# A nanobody against an Asgard group exonuclease

Target, an Asgard group exonuclease (possibly one domain of it): MPTLSESLKNIYVVLHNVHSASKTVETAQVVYGLGFSNFVVSKAEGSAAQAGVPDANRLAMKMKQNFMVLPDLKDVLEVLNIERPLLITSPVLTKERLDLNQLFERTKSEERIAIILSGSNSSFSRKEMDLGECRSLEARVDIGPAGTAAIILYALSMKE

Starting nanobody (VHH): QVQLVESGGGLAKPGGSLRLSCVATGTIYRLGNVGWYRQAPGKDRELVAEINDKGNTKYADSVKGRFTISRDDAKNAVYLQMSDLKSEDTAVYYCNIEFEFGHRSRPAFIFYWGQGTRVTVSS

Co-folded model of the target and the binder:
């Protein structure tokens, strides 16, 4: 997919508050496997920190892609200068659906776009939700971060 | 906002010299391990040279004695001095930079690639 990433190179998938090594690696596999360059993990703990992060880093090195590990979500927003964070929340908790056409139009600018996914079943805190815009997928339940990333990134890649 | 700016590539004749630069902007955090890689058409990206935060260097066998990597931590810059250039040095050259930042209780790093600068060596 040699031309896929040029208009989409400013997309950053952020996996926040993750404790699972498998969620970490599987989400990295989705991001890089669909031709996207940037994967970010924030607030990694437990097996995610001990095993998931090193395994995702090894994958990023193998695929020559970007990988970032940051202490918390606010650090992600600061490092990348994200002014309009997009938090993908549970479809049960958030009624406003993600508008993929609107998101694709944002990719046409030089703006870095953070698509923030929860690594925890408890979703985002209220304080975290106040950092940006909360949107959900058209789904019956939360399908997890790797599935969410796959749907969003595949849809964006098909629109270019 | 973190960015890498590569420069210094271009066209050279065999036996000539070029100096590549990679400057990291938008952060006050320290450079960790930094390096230059290259990718010739139809080949895998390979390590050319790297230098760690203590100044220890490593070179690919094919460039030893001809290329010198250096760093300037005050400018967040990495350089590759290329001398005695050969046609087999033709490739896109990428810098790779690690940044370290954050408090030690929850350490953080960035592993990030430049966009590449082309070097062509031909008569």

The site centers on a target strand, N66 to L70. Helices bearing N57, A60 and M61, and D75, E78 and V79, lie nearby. The binder's CDR3 pairs with the strand through backbone hydrogen bonds, from binder F109 to target V69 and from binder F111 to target F67. Numbering is sequential along each chain, with no antibody scheme.

All structures and binding effects here, however plausible, are computed predictions and have not been measured. Each variant is built on and compared with the reference, the best design up to that point.

## CDR3 along the target strand

Relative to the starting reference, F101->L/F109->I makes the nanobody a far poorer predicted binder. In the reference, binder F101 rests on target L70, and F109 lies against target V53, N57, F67 and V69. The variant has no reliable pose, so its contacts are unknown. Smaller aliphatic side chains may not fill the space these rings occupy.

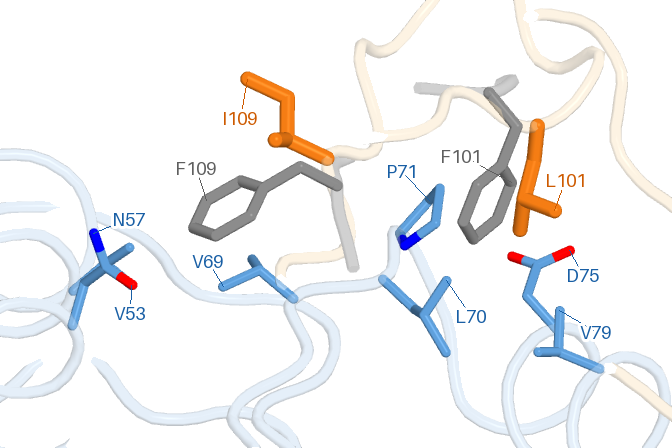
F109->I and F101->L near target V53, N57, V69 and L70, with old side chains in gray, new ones in orange and target residues in blue. Here and below, any dashes link polar atoms that lie close in one sampled model; the text follows the consensus of the predictions, so the two can differ.

The predicted effect of F101->I/F109->W/I110->F/F111->Y is strongly unfavorable for binding. Binder I110 normally touches target M68, and F111 covers target A60 and M61. Three consecutive side chains grow, which could crowd the paired strands, but the variant finds no convincing placement in which to check this.

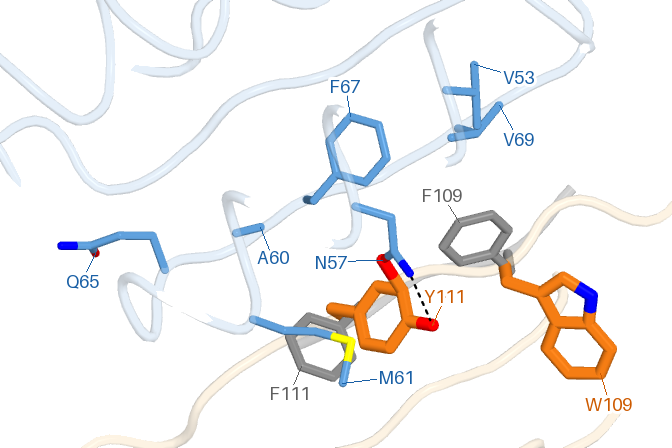
F111->Y and F109->W beside target N57, A60, M61, F67 and V69.

For the F101->I/A108->S/F109->M/F111->D variant, the interface is predicted to bind much worse. Three aromatic rings go, and binder A108, which sits on target L70 and P71, turns polar. No dependable complex emerges. Placing a charged aspartate by target A60 and M61 is one possible cost among several.

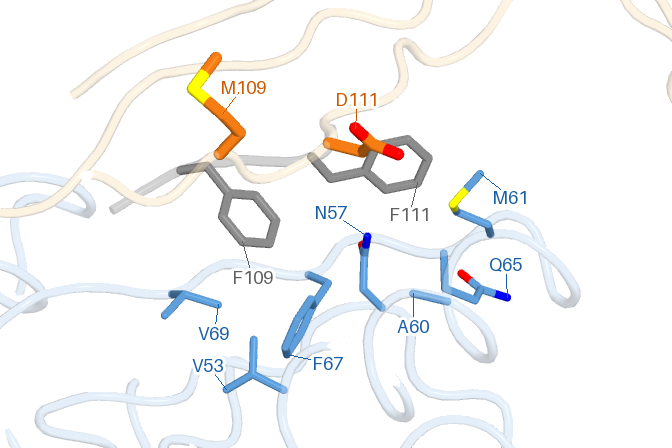
F109->M and F111->D laid onto the reference pose, near target N57, A60, M61 and V69.

Against the reference, F99->L/E100->I/A108->G/I110->L gives a far weaker predicted binder, with an uncertain pose. Binder F99 and E100 have no steady target contact, while A108 and I110 meet target M68, L70 and P71. The contacts do not explain so large a loss; a change in the loop's own shape is possible.

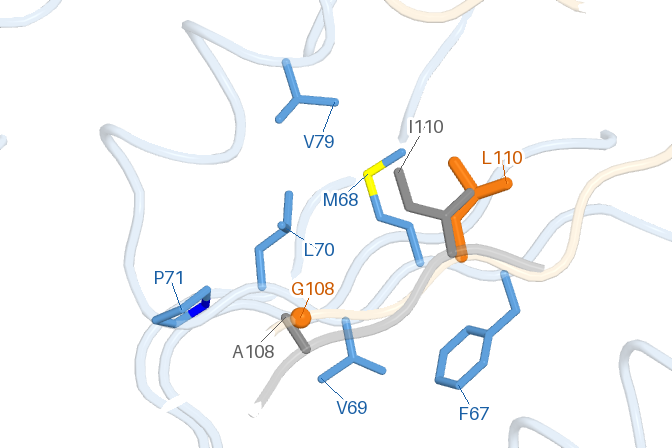
I110->L and A108->G along target F67, M68, V69, L70 and P71.

## CDR3 around target P71 and the strand ends

F101->L/R106->K/A108->M/F109->L has a strongly unfavorable predicted effect. Binder R106 normally forms a salt bridge with target E45, lies on P71 and hydrogen-bonds to its backbone. Lysine keeps the charge but has fewer hydrogen-bond donors, and methionine needs far more room than alanine. Without a credible pose, these costs cannot be separated from the loss of two rings.

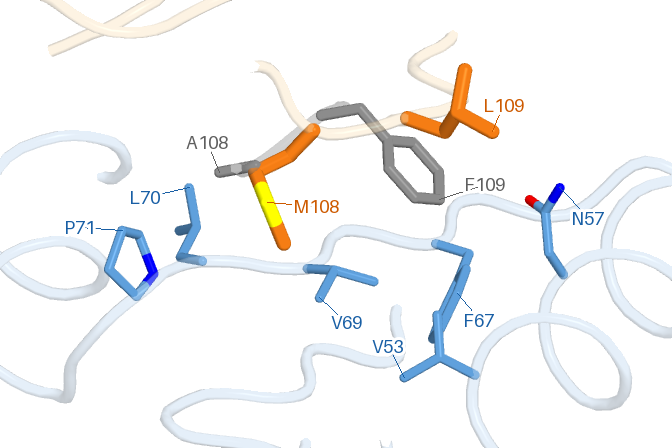
F109->L and A108->M near target N57, F67, V69, L70 and P71.

With F101->L/R106->Q/A108->D/Y112->I, modelled binding is much worse and the pose is unresolved. The mutations remove the positive charge facing target E45 and add a negative one beside nonpolar L70 and P71. They also remove binder Y112, which hydrogen-bonds to target Y12 and R112 and rests on N66 and M68. Any of these could contribute.

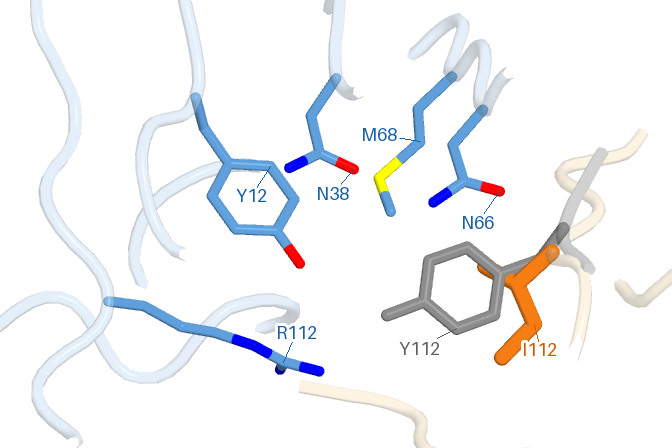
Y112->I laid onto the reference pose, among target Y12, N66, M68 and R112.

Compared with the reference, F101->W/R106->Y/A108->P/F111->L makes a far poorer predicted binder, with no well-defined complex. Tyrosine cannot replace the binder's salt bridge to target E45, and leucine offers less surface to target A60 and M61. Proline also restricts the backbone just before binder F109 pairs with the target strand.

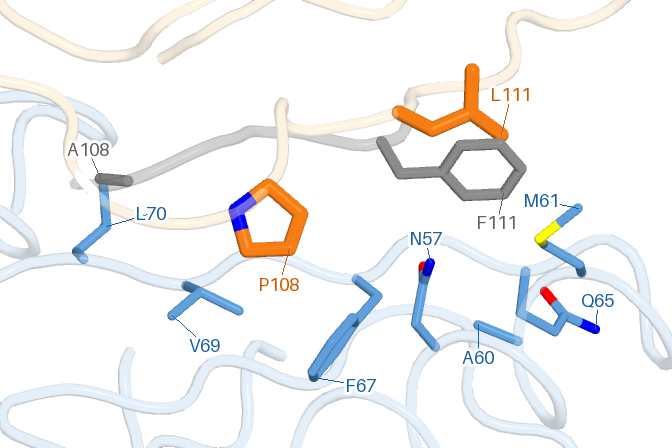
F111->L and A108->P laid onto the reference pose, near target A60, M61, V69 and L70.

The predicted effect of G32->K/P107->L/A108->G/F111->N is favorable, and this variant becomes the reference. Binder N111 keeps the backbone bond to target F67 and trades packing on A60 and M61 for a hydrogen bond to N57, a natural match between two amides. Binder L107 and G108 only graze the target around P71, and K32 in CDR1 makes no steady contact.

Elsewhere, binder R106 switches its salt bridge from target E45 to D75. Binder F101 gains contact with D75 and I110 with target L70, while F109 loses its contact with F67. Removing proline and adding glycine may let the loop resettle, though no single mutation can be credited.

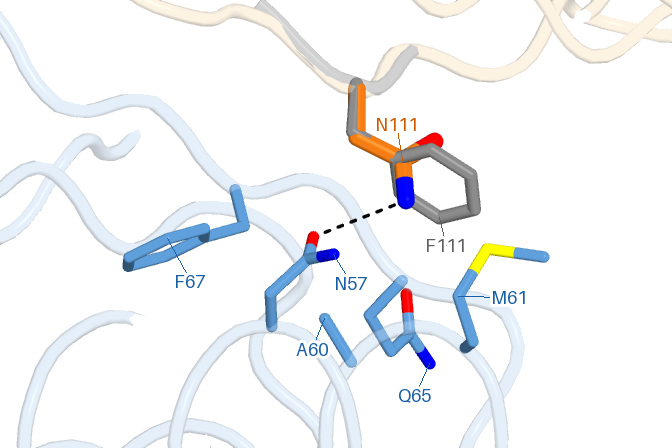
F111->N beside target N57, A60, M61, Q65 and F67.

For the I110->L/Y112->K variant, the interface is predicted to bind better, and both mutations are carried forward. Binder L110 stays on target M68 but leaves L70. Binder K112 only brushes target N66, giving up the tyrosine's hydrogen bonds, and binder Q1 and V2 release target N81 and V79.

The gain may come from further off: binder Y37 now meets target M61, E98 hydrogen-bonds to target N57, and H103 reaches target D75.

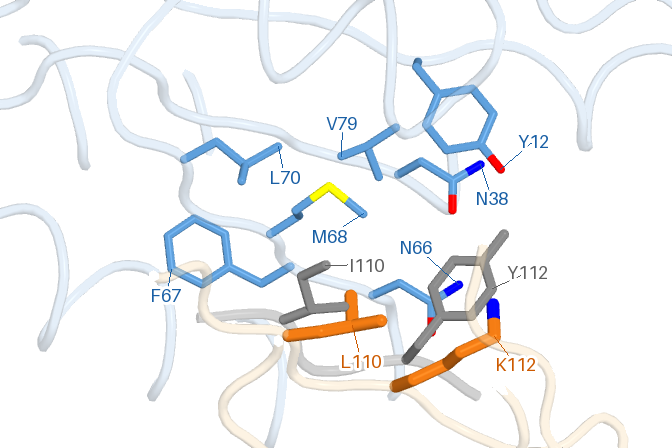
Y112->K and I110->L near target Y12, N66, M68 and L70.

Relative to this reference, D53->E/N56->S/L107->P/G108->A makes the nanobody a far poorer predicted binder, without a trustworthy pose. The two CDR2 positions have no steady target contact, and binder L107 and G108 only skim target V69 to P71. Restoring the original proline and alanine may stiffen a turn that now needs freedom, although the CDR2 mutations could also matter.

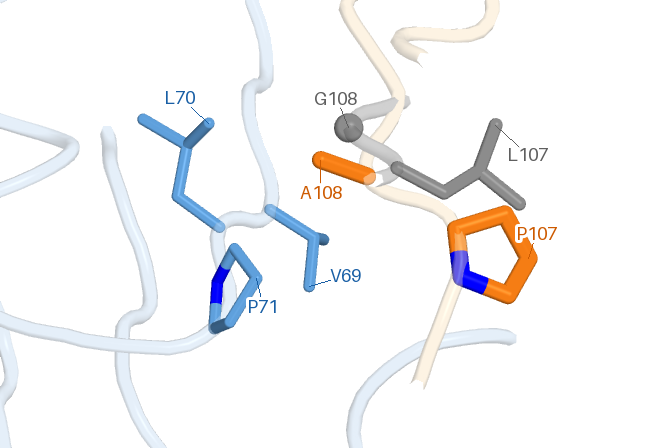
G108->A and L107->P next to target V69, L70 and P71.

## CDR3 and the flanking helices

The predicted effect of R106->F/L110->V is unfavorable, and the reference stands. Binder F106 still lies on target P71 but cannot form the salt bridge to D75, and binder H103 loses contact with target D75 and E78. Since V110 still touches target M68, the lost charge beside this acidic helix is the likelier cause.

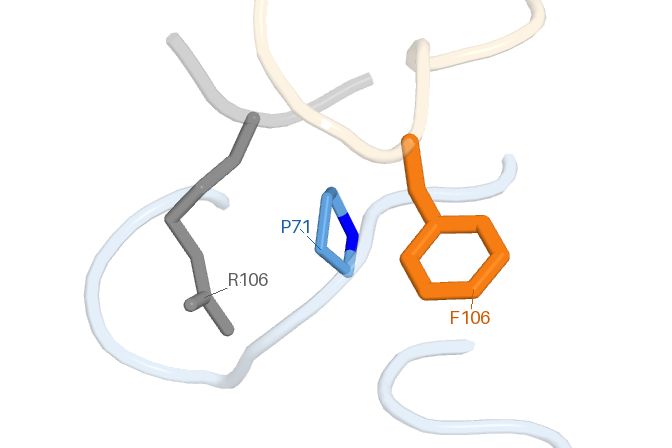
R106->F beside target P71, with the reference binder laid onto the new pose.

With E98->G/R104->I/F109->I/N111->L, the interface is expected to bind much worse, and no reliable pose is found. In the reference, binder E98 and N111 both hydrogen-bond to target N57, and R104 forms a salt bridge with target E78. None of their replacements has a side chain capable of these bonds, and the F109 ring goes too.

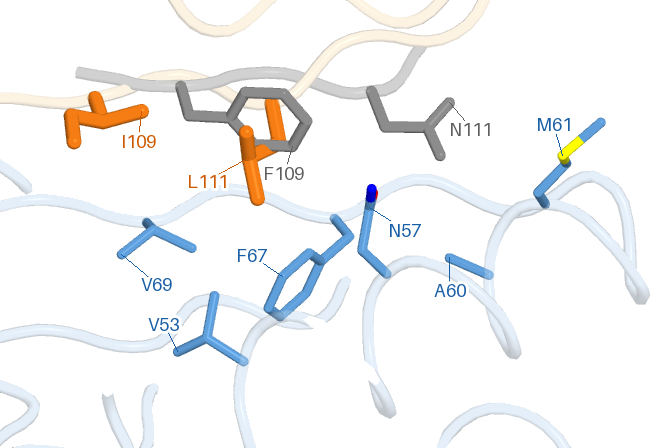
N111->L and F109->I near target N57, A60, M61, F67 and V69.

Against the reference, V34->M/N56->T/E100->R/G102->R gives a better predicted binder, which takes over as the reference. None of these binder positions steadily touches the target before or after, and binder Q1 loses a hydrogen bond to target R112, so contacts do not explain the gain. A more positive CDR3 might suit target D75 and E78 at a distance, or the binder's loops might be better supported.

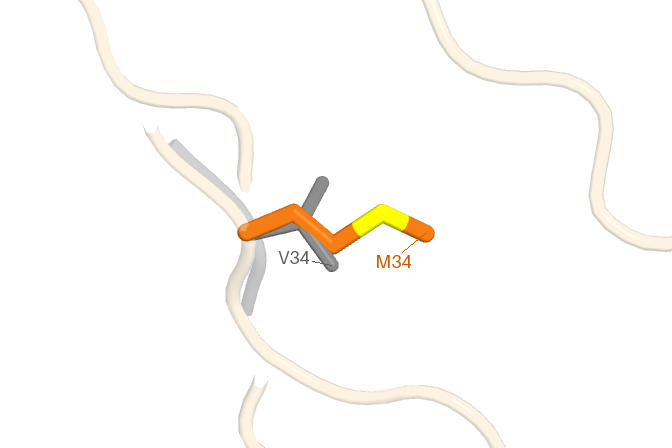
V34->M in the binder, with no target residue close enough to be drawn.

R104->Y/F109->Y/L110->F/N111->F has a strongly unfavorable predicted effect and leaves the pose in doubt. It removes the binder's salt bridge to target E78 and the hydrogen bond from N111 to target N57. It also adds bulk along the strand. Phenylalanine fits position 111 in the starting design, so any problem with it here probably depends on its surroundings.

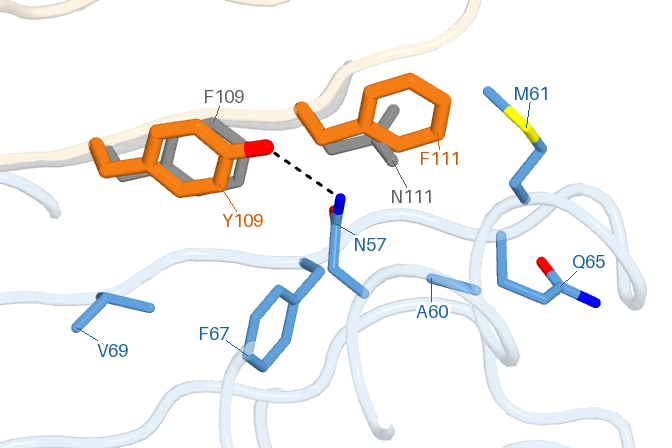
F109->Y and N111->F beside target N57, A60, M61, F67 and V69.

For the F109->K/N111->H variant, predicted binding is much worse. Both backbone bonds to the target strand survive, and binder H111 keeps the hydrogen bond to target N57 while adding contact with M61. Binder K109, however, loses the ring's packing on target N57, F67 and V69. This points to position 109 and suggests that strand pairing alone is not enough.

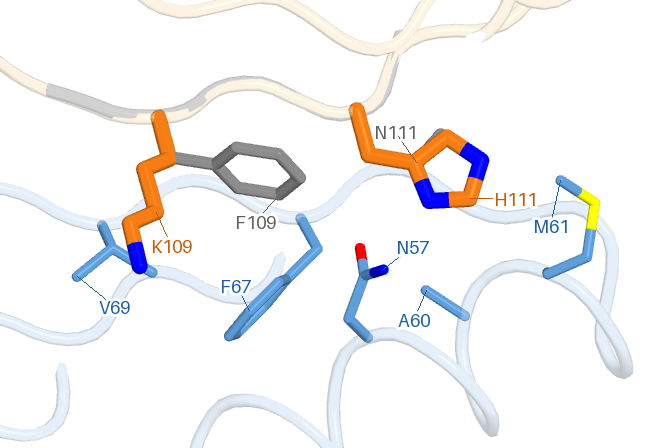
N111->H and F109->K near target N57, M61, F67 and V69.

Relative to the reference, K54->D/E98->N/N111->Y/K112->Y makes the nanobody a far poorer predicted binder, and the pose shifts. Binder Y111 settles on target A60 and M61, and Y112 hydrogen-bonds to target Y12 and touches N66, much as the starting aromatics do. Position 54 stays clear of the target.

Neither N98 nor Y111 hydrogen-bonds to target N57, however. Binder N96, H103 and W113 also lose interactions with target M61, V79 and the Q65 backbone, respectively. The added aromatic contacts apparently do not make up for these losses.

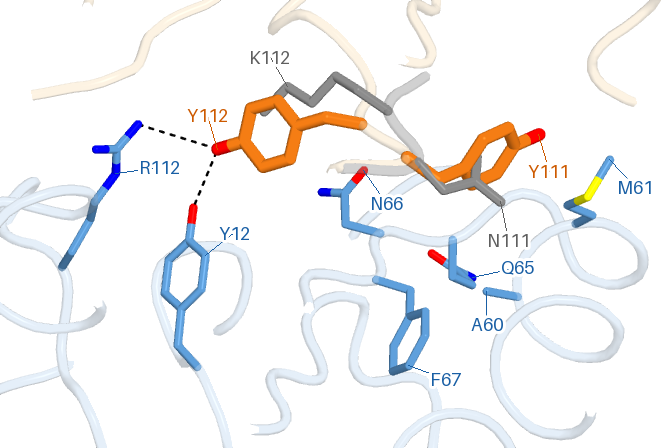
N111->Y and K112->Y among target Y12, A60, M61, N66 and F67.

## The interface as a whole

The best design carries G32->K/V34->M/N56->T/E100->R/G102->R/P107->L/A108->G/I110->L/F111->N/Y112->K. It is predicted to bind far better than the start, with a confidently modelled interface.

Final sequence: QVQLVESGGGLAKPGGSLRLSCVATGTIYRLKNMGWYRQAPGKDRELVAEINDKGTTKYADSVKGRFTISRDDAKNAVYLQMSDLKSEDTAVYYCNIEFRFRHRSRLGFLNKWGQGTRVTVSS

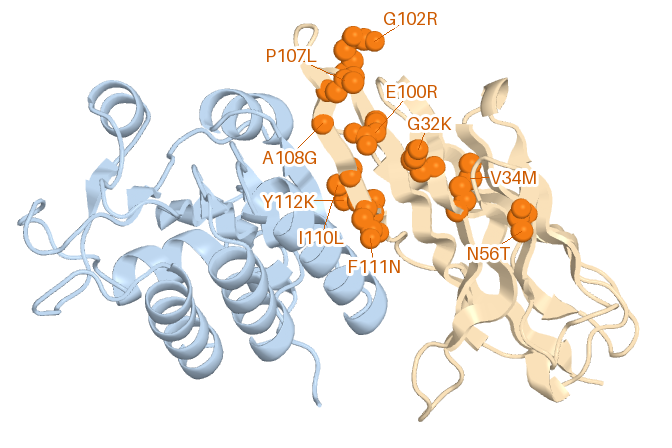
The final complex, with the target in pale blue, the binder in pale orange and side chains that differ from the start as orange spheres.

The predictions favor a CDR3 that pairs with target F67 and V69 through the backbone of positions 111 and 109, with side chains covering the strand. Binder F109 packs on target N57, F67 and V69, L110 on M68, and F101 on L70 and V79. Every variant replacing F101 or F109 has far weaker predicted binding, though neither is ever changed alone. Framework R45 and W113 hold the target's K64 end of the site.

On either side, the models favor polar partners: binder E98 and N111 for target N57, and binder R104 and R106 for the acidic target E78 and D75, with H103 touching both. Glycine at 108 with leucine at 107 appears to suit the turn, and position 112 need not be aromatic. The predictions argue against putting a charge at 109, crowding the strand with larger rings, restoring the stiffer turn, or trading the bonds to target N57, D75 and E78 for hydrophobic bulk.